Researcher: How does an antibody grip a patch made largely of hydrocarbon side chains and exposed backbone? The target is a zinc D-Ala-D-Ala carboxypeptidase from Bacteroidales, possibly just one domain.

Target: MTPNFPLAELLRSPTAQFHSVSNLPGMDELNALMDLAVYLLQPLRNAAGCPVTVTSGYRSPQLNKIVNGAKNSQHMKGQAADCTAPCGADRLLDILQSLNIPFDQAILYRKRNFLHLSYNPSNNRRQIIIKK

Starting Fv: VH: DVQLQESGPSLVKPSQTLSLTCSVTGDSIKAGYMSWIRKFPGNRLEYMGYVNYGGIPYYNPSLKSRISITRDTSKNQYYLDLNSVTTEDTATYYCANYALEYWGQGTLVTVSA VL: DIVLTQSPATLSVTPGNSVSLSCRASQSLDLELHWYQQKSHESPRLLIKFMFFLESGIPSRFSGSGSGTDFTLSINSVETEDFGMYFCQQDYTSTVTFGGGTKLEIK

Modeller: By matching shape and supplying hydrogen-bond partners. All structures and outcomes here come from computation, not experiment. H: and L: mark the binder's heavy and light chains, each numbered sequentially; unprefixed residues are the target's.

Researcher: Is predicted binding lower or higher after L:D30E/L:F53Y?

Modeller: Higher. L:Asp30 has no steady contact, whereas the longer glutamate reaches Ala8. L:Tyr53 keeps phenylalanine's packing on Pro25 and Leu30, adds Met27, and hydrogen-bonds to the Pro25 backbone. L:Glu32 also settles against Met1. Either swap could be responsible, and both carry forward into the best design so far.

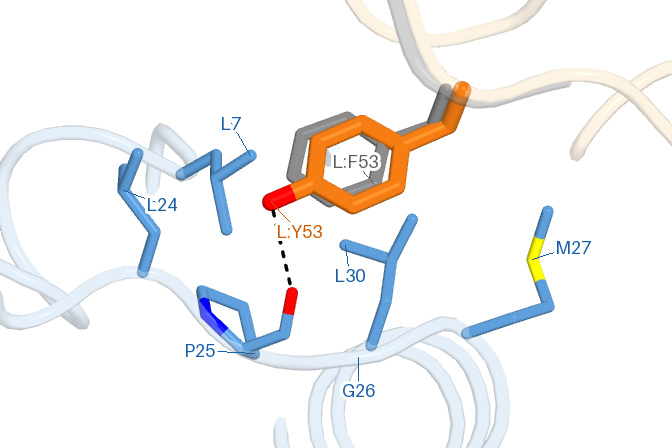
L:F53Y near Pro25, Met27 and Leu30, with the old side chain gray, the new one orange and target residues blue. Dashes in these pictures mark polar contacts in a single prediction; the text follows the consensus of the predictions, so the two can differ.

Researcher: Does L:Y53L make the modelled association less stable?

Modeller: Yes, much less, and no reliable pose emerges. Leucine is hydrophobic, but presumably cannot replace the flat ring or its hydroxyl's bond to Pro25.

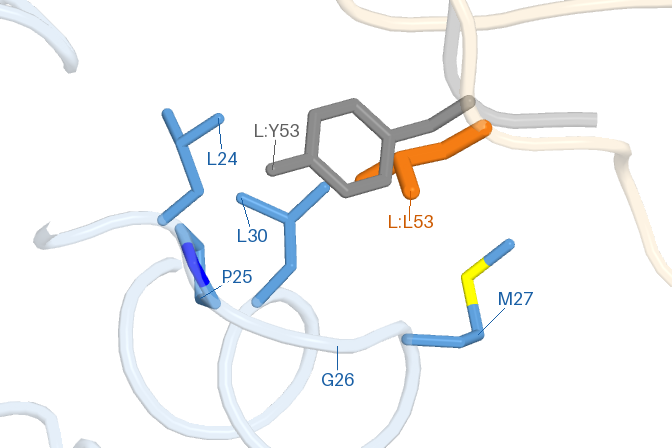
L:Y53L beside Pro25, Met27 and Leu30.

Researcher: Would the L:F50E variant be expected to bind weaker or stronger than the best design so far?

Modeller: Far weaker, most likely, with its placement uncertain. L:Phe50 sits among Met1, Leu7, Leu30 and Met34. Burying a carboxylate in that nonpolar cluster would probably cost its hydration with little in return.

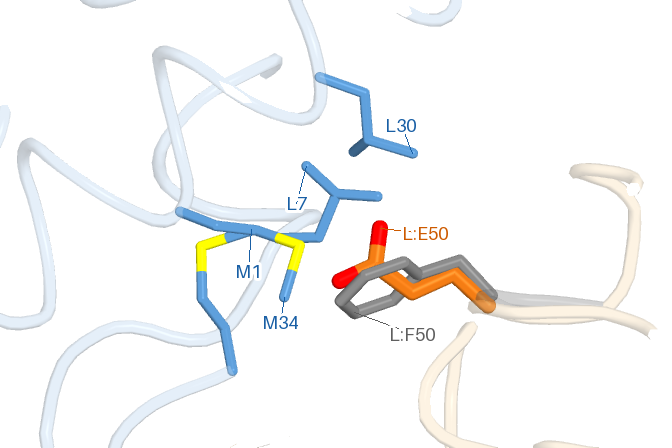
L:F50E, overlaid on the earlier pose, with Met1, Leu7, Leu30 and Met34.

Researcher: Say whether H:Y53F raises predicted binding.

Modeller: It doesn't; binding is flat. This CDR-H2 ring trades contact with Pro43 for contact with Tyr39, and its hydroxyl seems dispensable here. Tyrosine stays.

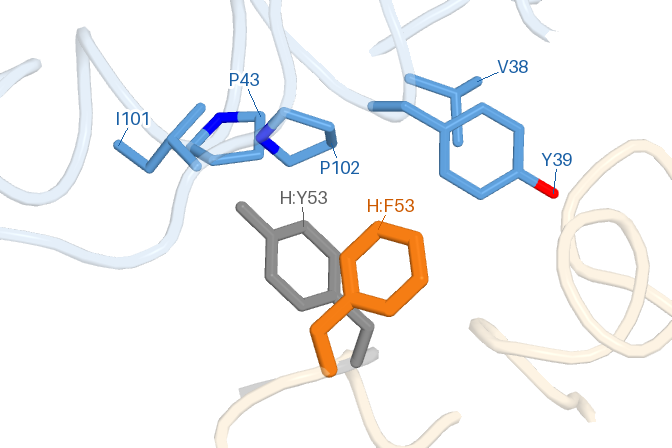
H:Y53F near Tyr39 and Pro43.

Researcher: Tell me plainly whether H:Y53F/L:L54F helps or harms computed binding.

Modeller: It harms. H:Phe53 now finds no lasting partner, while L:Phe54 only grazes Met27, as leucine does. Since H:Y53F alone is neutral, suspicion falls on L:L54F or the combination.

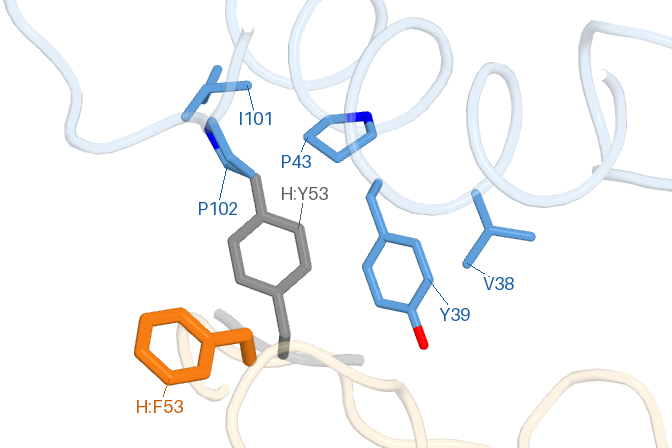
H:Y53F with Val38, Tyr39 and Pro43.

Researcher: Is modelled binding lower or higher after H:Y50L?

Modeller: Neither; essentially the same. H:Tyr50 only brushes Pro3, so leucine gives up little by losing that contact. H:Tyr98 gains packing on Val38 and a hydrogen bond to the Met1 backbone, without net benefit. The swap is not kept.

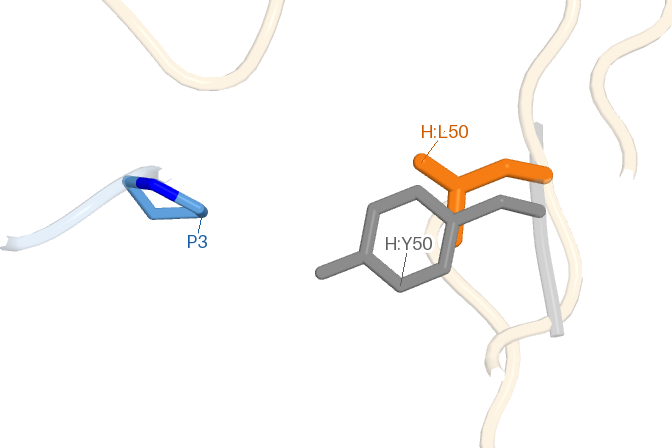
H:Y50L beside Pro3.

Researcher: Does L:Y53V make the predicted association less stable?

Modeller: Yes, markedly, leaving no trustworthy pose. Like leucine, valine lacks both ring and hydroxyl, which suggests that hydrophobicity alone is insufficient against Pro25, Met27 and Leu30.

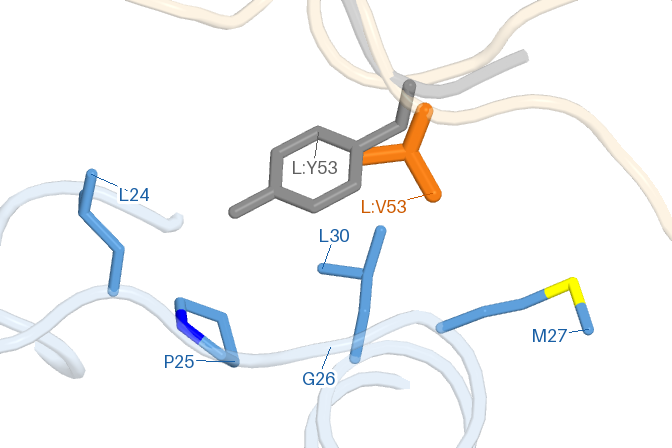
L:Y53V beside Pro25, Met27 and Leu30.

Researcher: Would L:L31I/L:E55S be expected to bind weaker or stronger?

Modeller: Much weaker, most likely, and the complex cannot be placed with confidence. Beforehand, L:Leu31 rests on Leu7 and L:Glu55 skims Met27. Isoleucine's branching near the backbone might disturb CDR-L1, or the lost charge might matter; this trial cannot separate them.

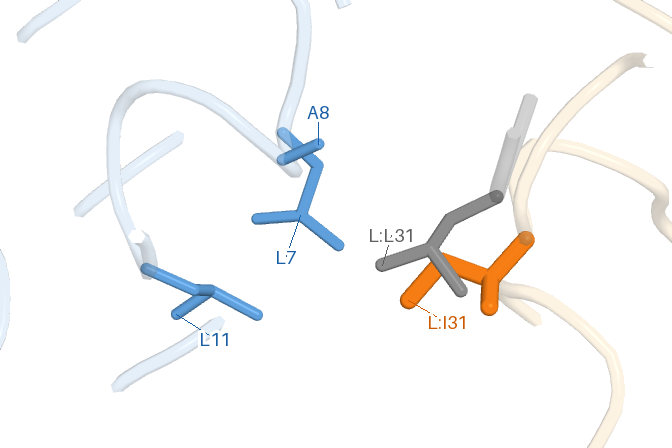
L:L31I near Leu7, Ala8 and Leu11.

Researcher: Say whether H:Y53N raises computed binding.

Modeller: It doesn't; binding is about level. Asparagine loses tyrosine's contact with Pro43 and finds no substitute, so that ring apparently contributes little in this design. The best design so far stands.

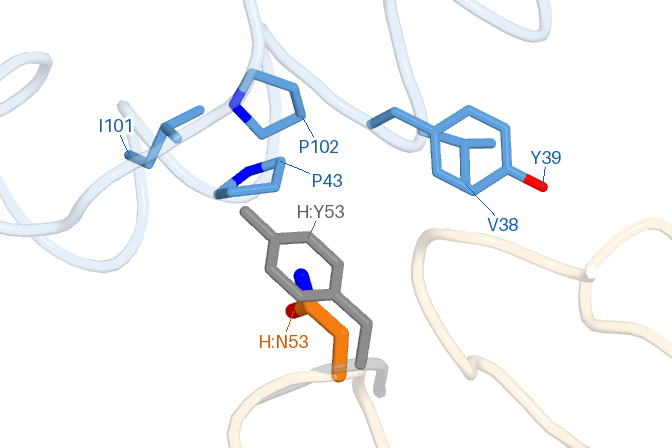
H:Y53N near Tyr39 and Pro43.

Researcher: Does L:E30L help or harm predicted binding?

Modeller: It harms, badly. Leucine lies against Ala8 just as glutamate does, and H:Tyr98 even picks up Val38, so the contacts don't explain the loss. Perhaps this CDR-L1 position benefits from a charged, well-hydrated side chain.

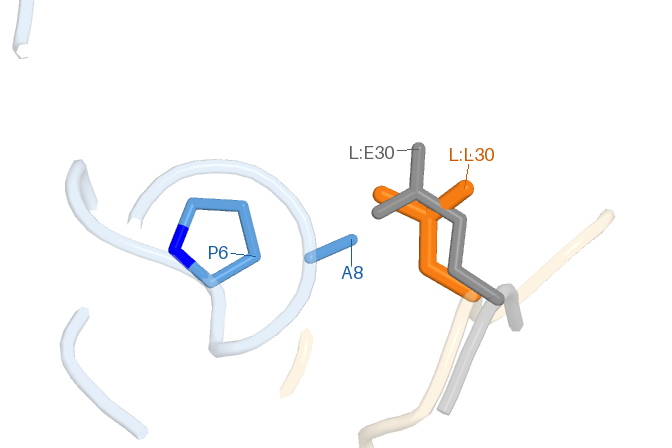
L:E30L beside Pro6 and Ala8.

Researcher: Is computed binding lower or higher after L:E32D?

Modeller: Higher, and this becomes the best design so far. Aspartate keeps the hydrogen bonds to the backbones of Met1 and Leu7 and the packing on Pro6, giving up packing on Met1. L:Asp91 adds a backbone-to-backbone bond with Met1, L:Phe52 meets Leu24 and H:Tyr98 meets Val38, though H:Lys30 loses its backbone bond to Tyr39. The shorter acid may hold the same partners with less flexibility while letting its neighbours settle in.

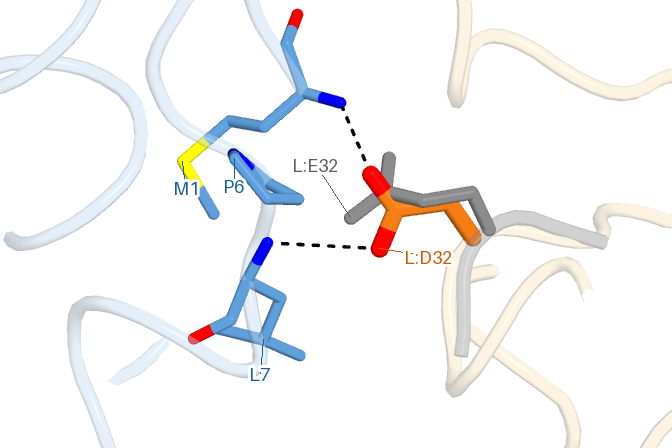
L:E32D with Met1, Pro6 and Leu7.

Researcher: Does L:L54D make the modelled association less stable?

Modeller: Yes. Both residues sit at the fringe of Met27, and a new salt bridge between L:Glu30 and Arg12 does not prevent the loss. The contacts offer no explanation; leucine may support the shape of CDR-L2.

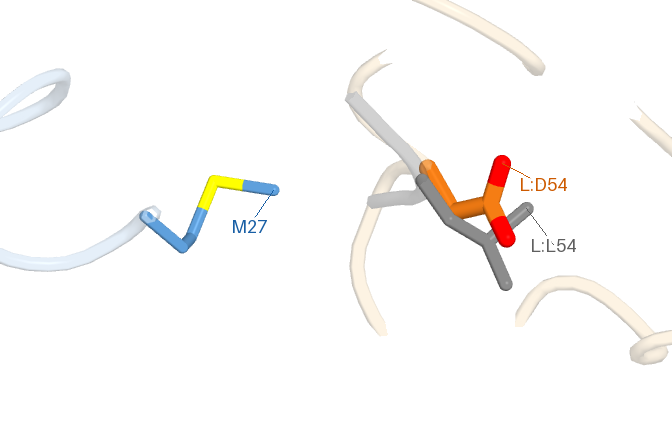
L:L54D beside Met27.

Researcher: Would H:Y33N/L:F50H be predicted to bind weaker or stronger?

Modeller: Far weaker, most likely, with no dependable pose. H:Tyr33 covers Val38, and L:Phe50 fills the cluster of methionines and leucines. Smaller, more polar replacements plausibly suit neither surface, but the blame cannot be divided.

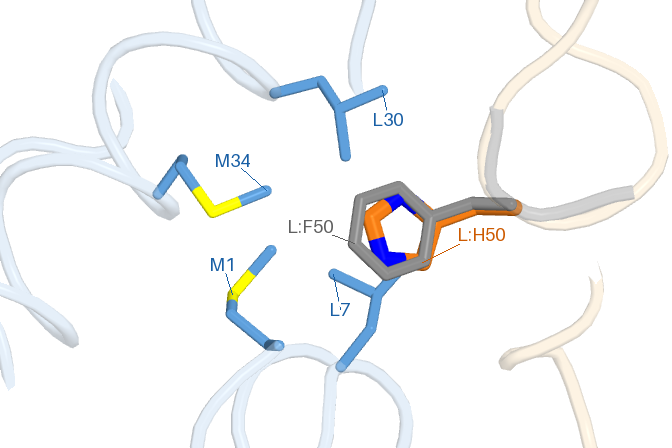
L:F50H among Met1, Leu7, Leu30 and Met34.

Researcher: Say whether H:Y53R/L:S94D raises modelled binding.

Modeller: It doesn't; it lowers it. H:Tyr53 has no persistent contact at this stage, and arginine only just reaches Pro102. In CDR-L3, aspartate loses serine's packing on Pro3. Both swaps put charge near proline, which offers no countercharge, and either could be the cause.

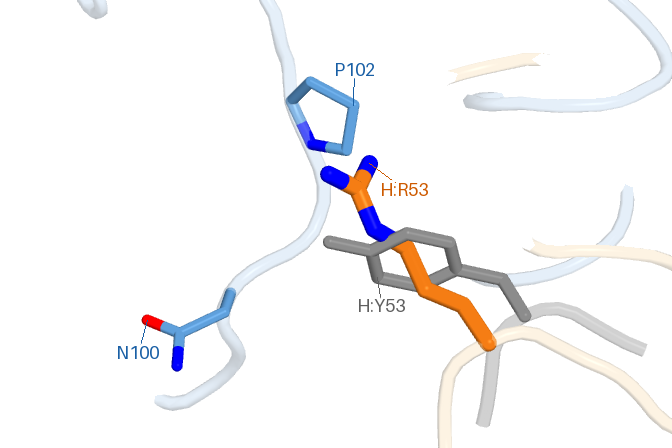
H:Y53R near Asn100 and Pro102.

Researcher: Tell me plainly whether H:Y33T/L:Y53G helps or harms predicted binding.

Modeller: It harms greatly, and the pose becomes uncertain. One ring leaves Val38, while the other leaves Pro25, Met27 and Leu30, taking its hydrogen bond along. That fits the earlier losses at L:Tyr53, but doesn't isolate the role of H:Tyr33.

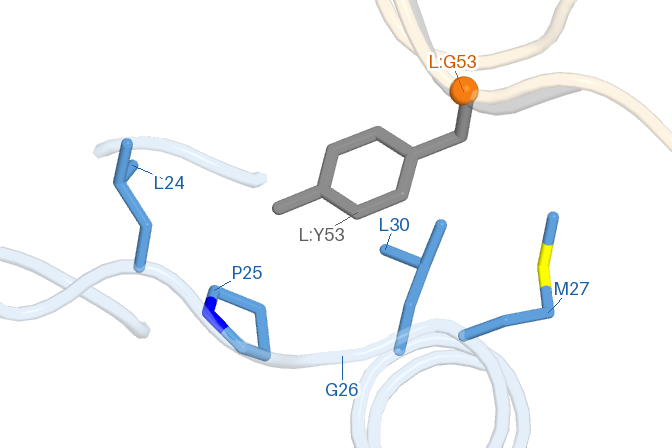
L:Y53G, overlaid on the earlier pose, with Pro25, Met27 and Leu30.

Researcher: Is predicted binding lower or higher after H:A99Y?

Modeller: Higher, so the swap is kept. In CDR-H3, alanine scarcely reaches Met34. Tyrosine packs against Met1, Met34 and Val38 and hydrogen-bonds to the Met34 backbone. It appears to fill vacant space between the target's N-terminal loop and a helix.

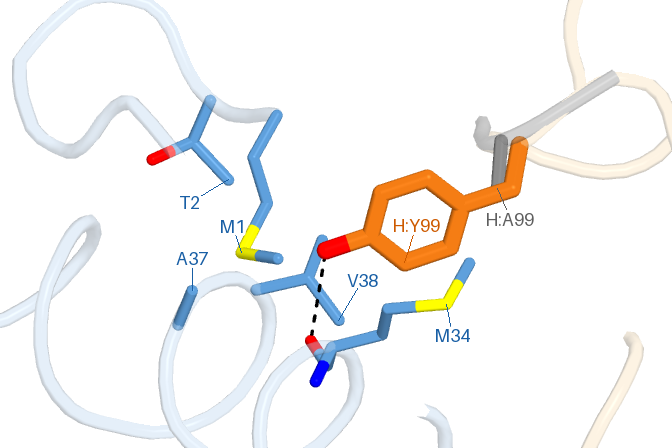
H:A99Y with Met1, Met34 and Val38.

Researcher: Which design is best overall?

Modeller: The one carrying H:A99Y/L:D30E/L:E32D/L:F53Y. Its interface is modelled confidently, and its predicted binding is far better than the starting design's.

Final Fv: VH: DVQLQESGPSLVKPSQTLSLTCSVTGDSIKAGYMSWIRKFPGNRLEYMGYVNYGGIPYYNPSLKSRISITRDTSKNQYYLDLNSVTTEDTATYYCANYYLEYWGQGTLVTVSA VL: DIVLTQSPATLSVTPGNSVSLSCRASQSLELDLHWYQQKSHESPRLLIKFMFYLESGIPSRFSGSGSGTDFTLSINSVETEDFGMYFCQQDYTSTVTFGGGTKLEIK

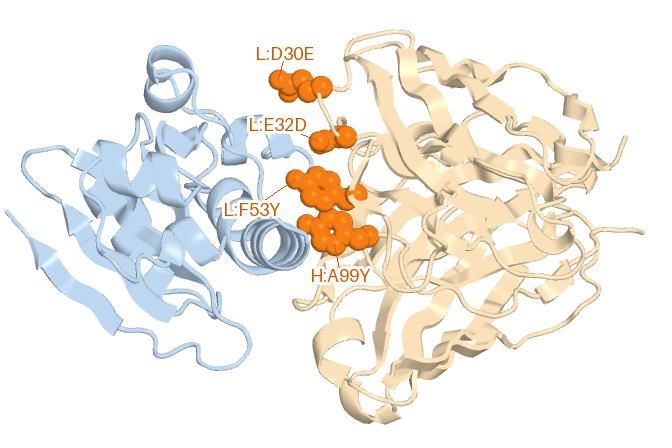
The final complex, target pale blue and binder pale orange, with side chains that differ from the start as orange spheres.

Researcher: What does this target want from a binder?

Modeller: The predictions favor aromatic rings on its nonpolar surfaces: L:Phe50 amid Met1, Leu7, Leu30 and Met34, L:Tyr53 over Pro25, and H:Tyr99 against Met34 and Val38. Those tyrosines also hydrogen-bond to the backbone. H:Tyr33 and H:Tyr98 add cover on Val38, L:Leu31 rests on Leu7, and L:Lys49 hydrogen-bonds to Asn31, though none is tested alone.

They also favor acids around the target's N-terminal stretch: the short L:Asp32 bonding to the backbone alongside the untested L:Asp91, and L:Glu30 rather than leucine beside Ala8. H:Tyr50 and H:Tyr53 tolerate the single swaps tried, although the latter touches Tyr39, Pro43 and Pro102 in the final model. The predictions argue against putting charge in place of L:Phe50, trading L:Tyr53 for an aliphatic residue, or assuming that a fringe residue like L:Leu54 is free to change.